# Tuning a minibinder against a viral 7-cyano-7-deazaguanine reductase

The target is 7-cyano-7-deazaguanine reductase from Druskaviridae, or possibly one domain of it.

Target sequence: MGDNEVNFRFNPDYDPINSEVLQAVPNPRPDTERTDRHVAKEFSTNCPVDYGVDPDAEDDEVESEGVRDYGEIEIEYVPEDYIVELKSLKYYLMSFEDARISHEEVTAKVWQDLAEILYPDLDEDEAQKRLHVAFDVNPRGGISSQTWVGGIQ

Starting binder: HDDDEDEELVRRAIDELQAMIERGDDPVEELFQIGQNLFDFMKERGGEAAARRSPLYQRLVSLQMILIQQRHEERRRERRRRQ

Structure prediction before any mutation:
Amino acid sequence: MGDNEVNFRFNPDYDPINSEVLQAVPNPRPDTERTDRHVAKEFSTNCPVDYGVDPDAEDDEVESEGVRDYGEIEIEYVPEDYIVELKSLKYYLMSFEDARISHEEVTAKVWQDLAEILYPDLDEDEAQKRLHVAFDVNPRGGISSQTWVGGIQ
Amino acid sequence: HDDDEDEELVRRAIDELQAMIERGDDPVEELFQIGQNLFDFMKERGGEAAARRSPLYQRLVSLQMILIQQRHEERRRERRRRQ
Repeated sequence: MGDNEVNFRFNPDYDPINSEVLQAVPNPRPDTERTDRHVAKEFSTNCPVDYGVDPDAEDDEVESEGVRDYGEIEIEYVPEDYIVELKSLKYYLMSFEDARISHEEVTAKVWQDLAEILYPDLDEDEAQKRLHVAFDVNPRGGISSQTWVGGIQ
Repeated sequence: HDDDEDEELVRRAIDELQAMIERGDDPVEELFQIGQNLFDFMKERGGEAAARRSPLYQRLVSLQMILIQQRHEERRRERRRRQ
């Protein structure tokens, strides 16, 4: 029952570069009760919706680009045996810049990938108590959005 | 036997991938294919943790970081050019 769904390490529907870059190291102070918080202030993805495409245009006349989801991703967690290694976290989050992924999907993926390396011996219910990931998406069409997983306590 | 030949094939593929990156190519599909093949081989033999620790796999992870940085720098150059 604690089996995870499909591992996204080399998922061609996202950017294949971002898998397995993320690493954890031993918690240097396991006897200290603490919460760690990391914020990526310039997080972005290449949303799969193509707003600028004219459906009647010929293929060679169209430059299709996704519309970027832009904003901040926030990670807050209570360390157990492991903490996230910050160089790898930087590259991991940066790797999503070209990923064709919605903000809802990327928030869930980041939560799942972090939970796996930070709490390998805990089930999902216990990780949900300890790990919070949020994506604060900059306004699109006058709407600001936030999507989060875990840790609403 | 067959394990030694498979590992040598993967090593040669990673060598070629590194050369592509060093000359300025962006071999994302090759990186994905090599990584998937290597991870599957190592996982089947010693499990996921052993695959992740393998020297060849870690070399591939380092190449991934290089490609991520290169793409980021190109995007930064485009932003500065537009300002």

Every structure and outcome here is predicted by computer, and none has been measured.

## p.Arg79Tyr

Is p.Arg79Tyr good or bad for binding? Bad, by prediction. Arg79, on the binder's fourth helix, has no stable contact with the target, yet with tyrosine there the candidate cannot be placed reliably. The contacts do not explain the loss.

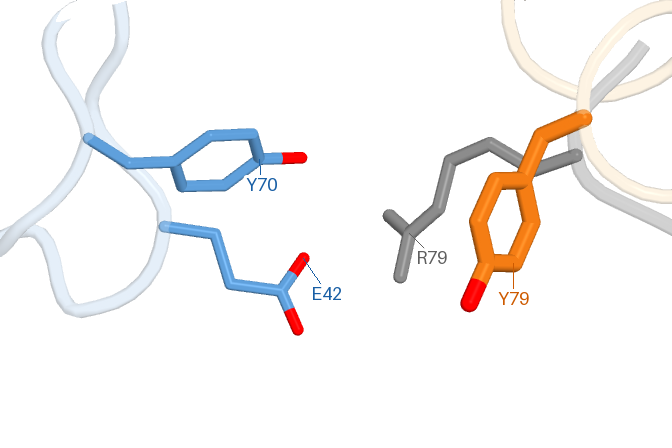
p.Arg79Tyr overlaid on the baseline pose near target Glu42 and Tyr70, with the old side chain gray, the new one orange and target residues blue. In every panel, a dashed line is a polar contact in that particular model; the text follows the consensus of the predictions, so the two can differ.

## p.Glu48Gln/p.Met65Glu/p.Arg75Gln

Would you keep p.Glu48Gln/p.Met65Glu/p.Arg75Gln or drop it? Drop it; predicted binding suffers. In the baseline, Glu48 on helix 3 only grazes target Asn7 and Glu116. On helix 4, Met65 rests against target Val21, Ser88 and Tyr91, and Arg75 forms salt bridges with target Glu97 and Asp98. The candidate has no dependable pose. Placing a charge on a largely nonpolar patch and removing the salt bridges could both contribute.

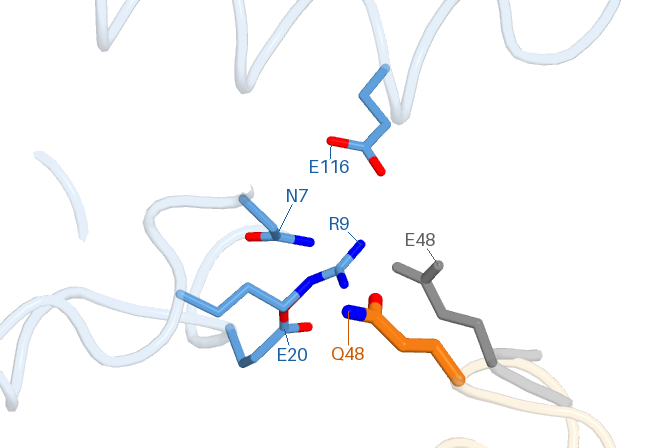
p.Glu48Gln overlaid on the baseline pose, with target Asn7, Arg9, Glu20 and Glu116.

## p.Gln58Ala/p.Met65Gln/p.Ile68Val

Would p.Gln58Ala/p.Met65Gln/p.Ile68Val disrupt binding? Yes, modelled binding weakens, and the pose becomes uncertain. Binder Gln58 merely brushes target Gln23, but Met65 and Ile68 flank target Tyr91, with Ile68 also reaching target Met94 and Ser95. Making one more polar and the other shorter plausibly weakens this packing, though the substitutions cannot be judged separately.

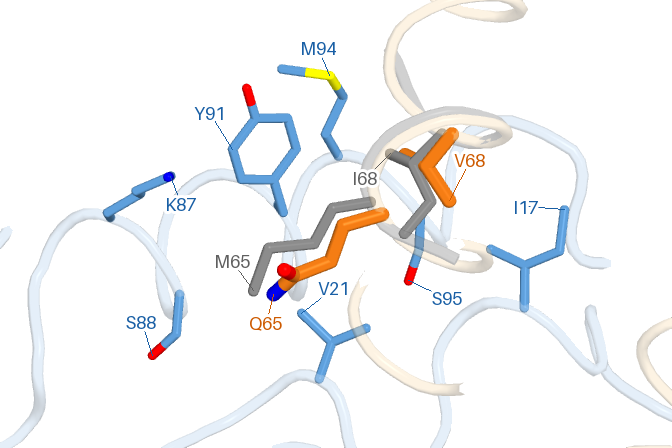
p.Met65Gln/p.Ile68Val overlaid on the baseline pose, with target Val21, Ser88, Tyr91, Met94 and Ser95.

## p.Phe32Met/p.Tyr57Leu/p.Ile68Tyr

Will p.Phe32Met/p.Tyr57Leu/p.Ile68Tyr let the binder engage the target more strongly? No, less strongly, the prediction says. Phe32 on helix 2 lies against target Asn11 and Pro12, while Tyr57 on helix 4 hardly meets target Glu20. No trustworthy pose emerges. Both lose their rings, and a bulky tyrosine at binder position 68 may crowd the target helix around Tyr91.

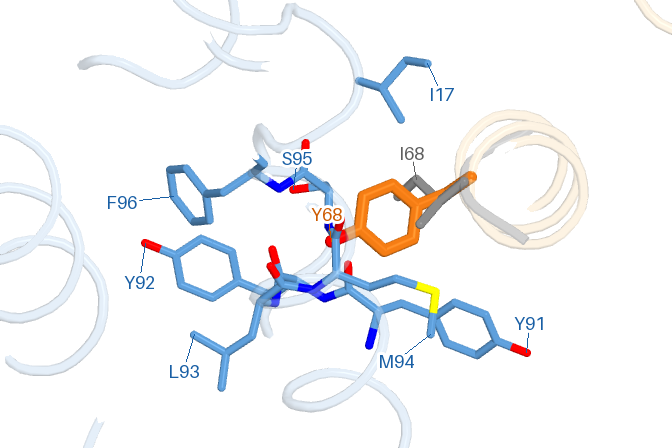
p.Ile68Tyr overlaid on the baseline pose, with target Tyr91, Met94 and Ser95.

## p.Val61Ala

After p.Val61Ala, does the binder attach better than before? No, it is expected to attach less well. Val61 on helix 4 sits against target Val21, and with alanine the binder's placement is uncertain. Since this substitution comes alone, the lost methyl groups probably matter to that hydrophobic contact.

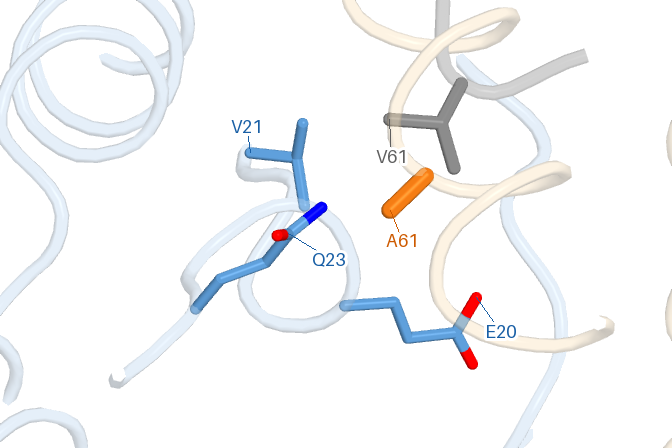
p.Val61Ala, with target Glu20, Val21 and Gln23.

## p.Phe32Leu/p.Glu48Gln/p.Arg75Phe

Good or bad for binding: p.Phe32Leu/p.Glu48Gln/p.Arg75Phe? Bad, as computed, with no reliable pose. Leucine offers target Pro12 no flat ring, and phenylalanine cannot replace the salt bridges from binder Arg75 to target Glu97 and Asp98. Either could account for the loss. Gln48 again comes with other substitutions, so its own effect is unknown.

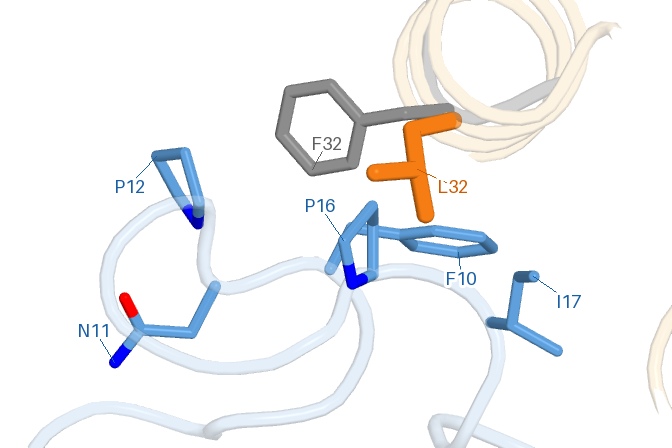
p.Phe32Leu overlaid on the baseline pose, with target Asn11, Pro12 and Pro16.

## p.Glu48Leu

Would you keep p.Glu48Leu or drop it? Keep it; predicted binding improves greatly, and this becomes the baseline. Glu48 only skims target Asn7 and Glu116, and Leu48 makes no lasting contact. Instead, the pose shifts. Binder Ala13 now meets target Phe8, and binder Glu29 and Gln33 lie against target Tyr14. Binder Gln64 leaves target Val21, and binder Arg75 loses its salt bridge to target Glu97.

The benefit therefore seems indirect. Leucine may steady helix 3 or relieve repulsion from this acidic target, but the contacts cannot establish either.

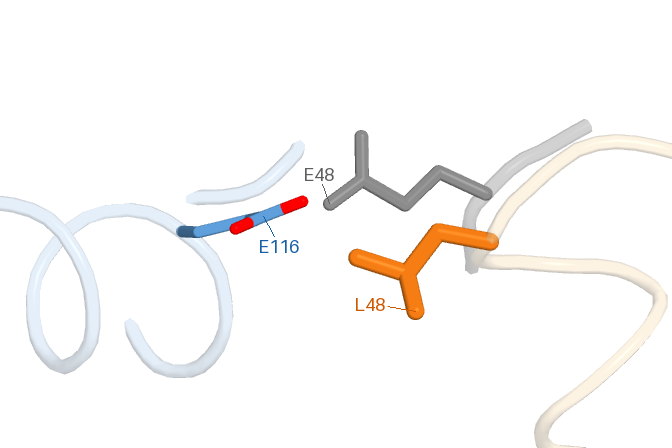
p.Glu48Leu near target Glu116, with the old binder overlaid on the new pose.

## p.Phe32Arg/p.Gln33Arg/p.Phe39His

Would p.Phe32Arg/p.Gln33Arg/p.Phe39His disrupt binding? Yes, severely, according to the prediction. On helix 2, Phe32 now spans target Tyr14, Pro16 and Asn18, whereas Arg32 retains only Tyr14. Arg33 gives up Gln33's contact with that tyrosine, while His39 stays against target Glu20, as Phe39 does.

The pose shifts, pulling binder Ala13 and Ile34 off target Phe8 and binder Glu29 off Tyr14. Binder Arg52 gains a hydrogen bond to the backbone of target Ser19, and Arg75 regains its bridge to target Glu97, but these apparently cannot repay the lost packing.

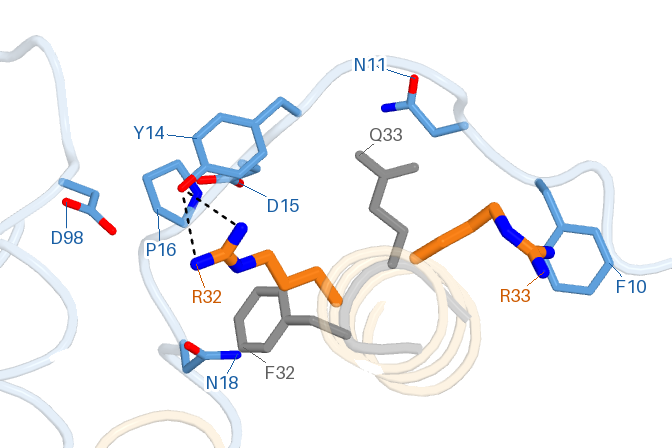
p.Phe32Arg/p.Gln33Arg, with target Asn11, Tyr14, Pro16 and Asn18.

## p.Arg12Asp/p.Glu29Met/p.Phe41Met

Will p.Arg12Asp/p.Glu29Met/p.Phe41Met make the binder engage more strongly? No, far less strongly in the model, and no convincing pose remains. Arg12 on helix 1 has no regular partner on the target. On helix 2, Glu29 leans on target Tyr14 and Phe41 on target Phe8. Losing that pairing of aromatic rings is one possible cause, and aspartate also suits a helix poorly.

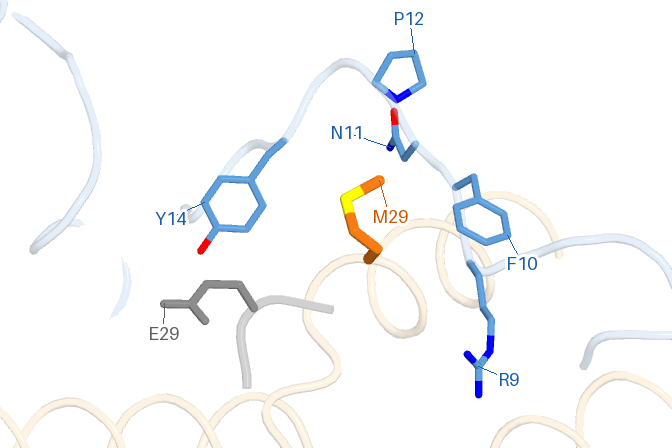
p.Glu29Met overlaid on the baseline pose, with target Asn11, Pro12 and Tyr14.

## p.Met65Phe

Does the binder attach better after p.Met65Phe? No, it is predicted to attach far less well. Binder Met65 fits among target Val21, Ser88 and Tyr91, while the phenylalanine candidate cannot be positioned with confidence. Hydrophobicity alone seems insufficient here: methionine can bend to fit where a rigid ring may not.

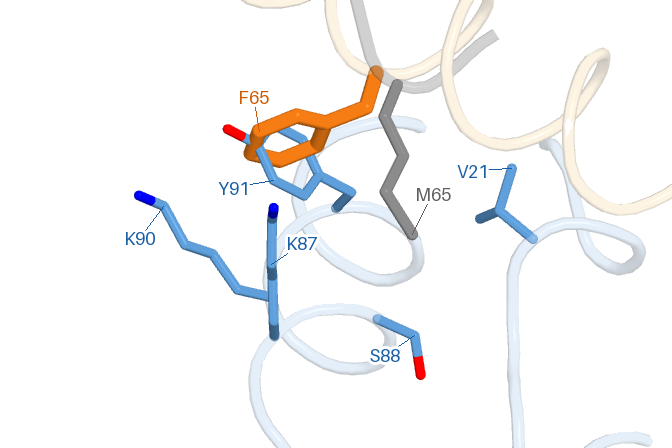
p.Met65Phe overlaid on the baseline pose, with target Val21, Lys87, Ser88 and Tyr91.

## p.Met20Phe/p.Lys43Phe/p.Gln69Asn

Is p.Met20Phe/p.Lys43Phe/p.Gln69Asn good or bad for binding? Very bad, by prediction, and the pose is unresolved. Binder Met20 only grazes target Arg9, as binder Gln69 does target Tyr91 and Met94. Lys43 on helix 2, however, lies along target Glu20 and forms a salt bridge with it. Removing that positive charge is the likeliest cause, though it is not tested alone.

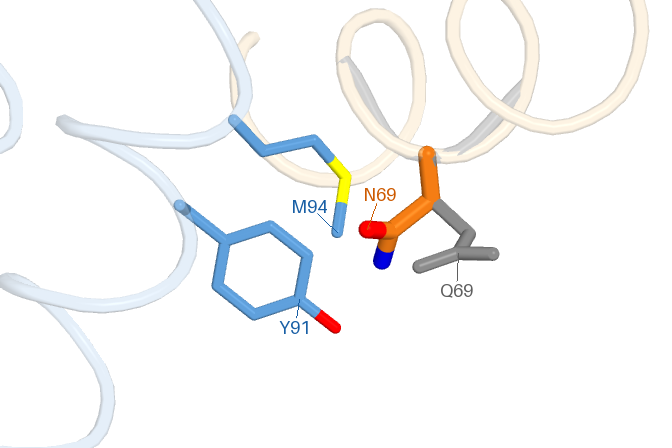
p.Gln69Asn overlaid on the baseline pose, with target Tyr91 and Met94.

## p.Gln36Ile

Would you keep p.Gln36Ile or drop it? Drop it; computed binding suffers badly. Gln36 on helix 2 hydrogen-bonds to target Asn18 and to the backbone of target Asp15 and Ile17. With isoleucine, no reliable pose appears. Its side chain can neither donate nor accept hydrogen bonds, so it probably leaves this loop's polar groups without a partner.

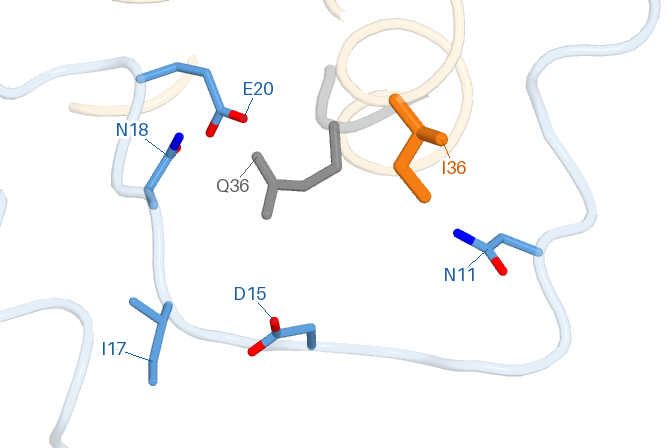
p.Gln36Ile overlaid on the baseline pose, with target Asp15, Ile17 and Asn18.

## p.Leu38Ile/p.Gly46Gln/p.Tyr57Trp

Would p.Leu38Ile/p.Gly46Gln/p.Tyr57Trp disrupt binding? No, it enhances predicted binding, and all three substitutions enter the baseline. Binder Ile38 keeps leucine's contact with target Phe8, and position 46 stays clear of the target. Binder Trp57 still lies against target Glu20 but lacks tyrosine's hydrogen bond to its backbone. Binder Met65 also gains contact with target Lys87. The broader ring may help, or glutamine may steady helix 2 better than glycine; the credit cannot be assigned.

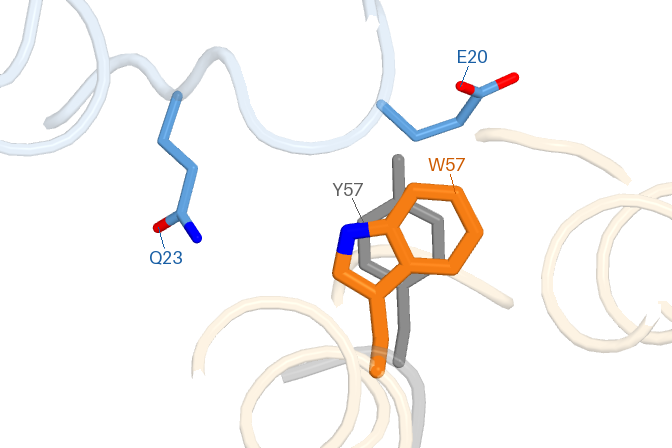
p.Tyr57Trp, with target Glu20 and Gln23.

## p.Leu9Ile/p.Met20Leu/p.Asp26Glu

Will p.Leu9Ile/p.Met20Leu/p.Asp26Glu let the binder engage more strongly? Yes, modelled binding strengthens, and the baseline takes all three. On helix 1, Leu9 only brushes target Asp3, Asn4 and Phe8, whereas Ile9 settles against target Val6 and Phe8. Leu20, like methionine, just grazes target Arg9. In the binder's following loop, Glu26 forms a salt bridge with Arg9 that the shorter aspartate does not.

Binder Asn37 gains a hydrogen bond to the backbone of target Phe10, and Ile68 reaches target Asn18, while Gln33 leaves target Tyr14. The new packing and charge pairing may both contribute.

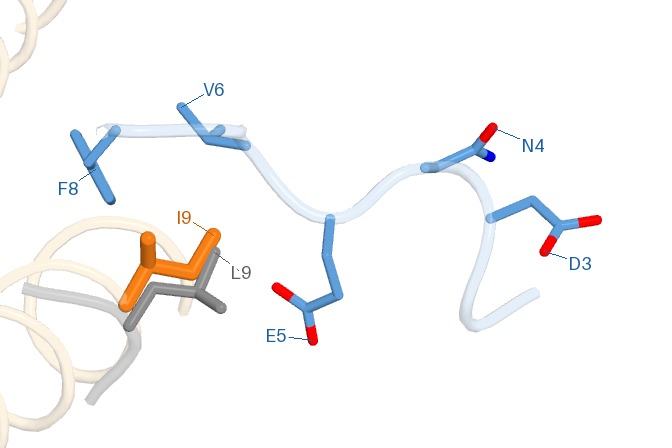
p.Leu9Ile, with target Asp3, Asn4, Val6 and Phe8.

## p.Leu20Glu/p.Phe39Gln/p.Met65Trp

After p.Leu20Glu/p.Phe39Gln/p.Met65Trp, does the binder attach better? No, it is expected to attach much less well. Binder Glu20 forms a salt bridge with target Arg9, but binder Glu26 loses its own. Binder Gln39 trades packing against target Glu20 for a hydrogen bond to target Asn18, which binder Gln36 loses. Binder Trp65 keeps methionine's partners and adds target Val21, while binder Glu29 leaves target Tyr14.

The new bonds seem largely to replace existing ones, and tryptophan's wider reach need not mean a better fit.

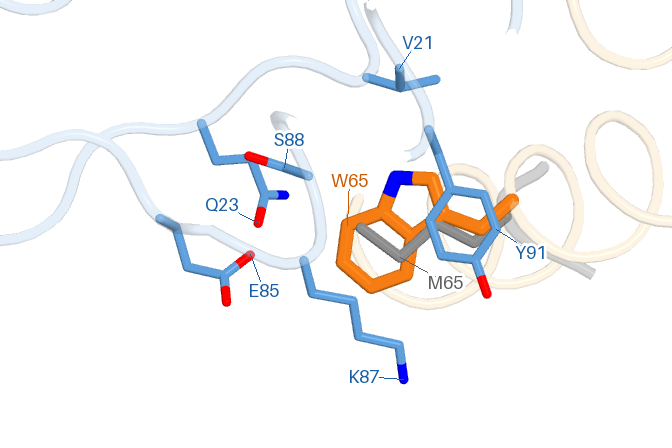
p.Met65Trp, with target Val21, Lys87, Ser88 and Tyr91.

## p.Trp57His/p.Gln64His/p.Met65Val

Good or bad for binding: p.Trp57His/p.Gln64His/p.Met65Val? Very bad, as modelled. Along helix 4, His57 scarcely reaches target Glu20, which tryptophan lies against. His64 preserves glutamine's hydrogen bond to target Asn18 and adds packing on target Asn18, Glu20 and Val21. Val65 retains target Tyr91 but loses Lys87 and Ser88.

Binder Gln36 also swaps its bond to Asn18 for one to the backbone of target Asp15, and binder Lys43 stops packing against Glu20. The smaller side chains at 57 and 65 plausibly cost more than His64 adds.

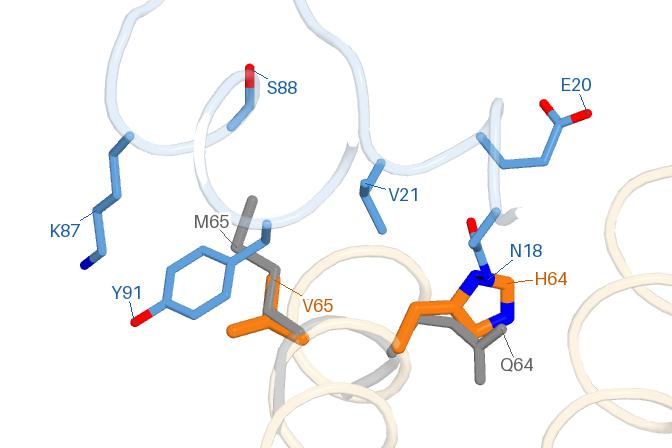
p.Gln64His/p.Met65Val, with target Asn18, Val21, Lys87, Ser88 and Tyr91.

## p.Arg71Ile

Would you keep p.Arg71Ile or drop it? Drop it; predicted binding suffers. Arg71 on helix 4 forms a salt bridge with target Asp98, lies against target Pro16, and hydrogen-bonds to target Tyr14 and the backbone of Pro16 and Ser95. Isoleucine only skims Tyr14 and Asp98. Arginine's reach and charged tip probably suit this polar site, and a bond gained between binder Gln36 and the backbone of target Asp15 does not compensate.

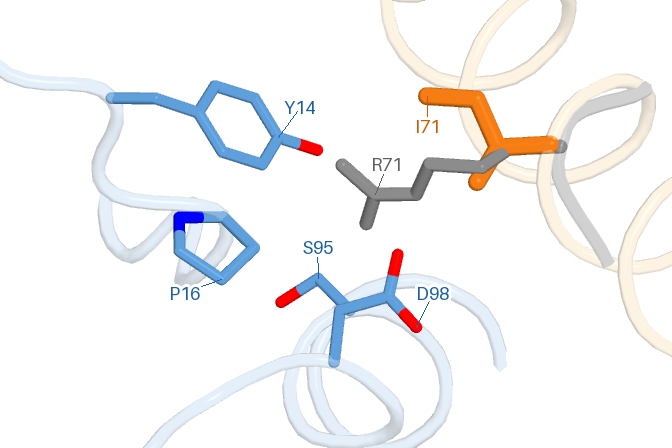
p.Arg71Ile, with target Tyr14, Pro16, Ser95 and Asp98.

## The resulting binder and its interface

The best design carries p.Leu9Ile/p.Met20Leu/p.Asp26Glu/p.Leu38Ile/p.Gly46Gln/p.Glu48Leu/p.Tyr57Trp. It is predicted to bind far better than the starting binder, with a confidently modelled interface.

Final binder: HDDDEDEEIVRRAIDELQALIERGDEPVEELFQIGQNIFDFMKERQGLAAARRSPLWQRLVSLQMILIQQRHEERRRERRRRQ

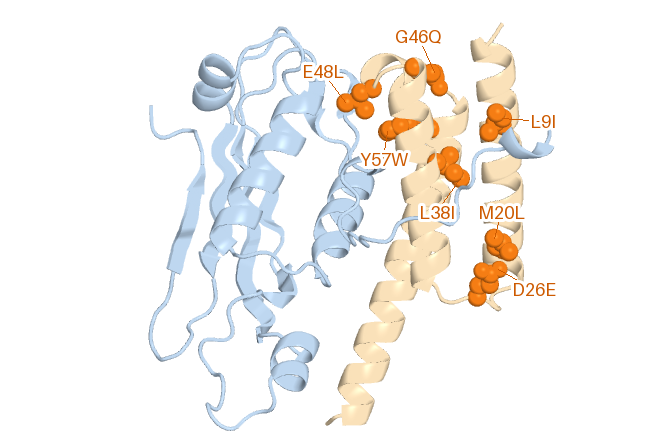
The final complex, with the target pale blue, the binder pale orange and side chains that differ from the start as orange spheres.

What does this target want? The predictions favor hydrophobic cover for target Val6 and Phe8, supplied by binder Ile9, Ala13, Ile34, Ile38 and Phe41, with binder Glu26 pairing with target Arg9. Along the target loop that follows, they favor a ring at binder position 32, against Tyr14 and Pro16, and hydrogen-bonding amides at 36 and 37. Target Glu20 is met by the binder's aromatic Phe39 and Trp57 and its positive Lys43.

Helix 4 fares best with Val61, flexible Met65 and Ile68 against target Val21 and Tyr91, and with Arg71 and Arg75 facing target Asp98. Leucine at binder position 48 brings the largest predicted gain despite having no steady contact.

The clearest things to avoid, because each is tested alone, are alanine at binder position 61, phenylalanine at 65, isoleucine at 36 or 71, and tyrosine at 79. Preferences drawn from grouped substitutions are less certain, but no candidate that replaces Phe32, Met65 or Ile68 matches its baseline.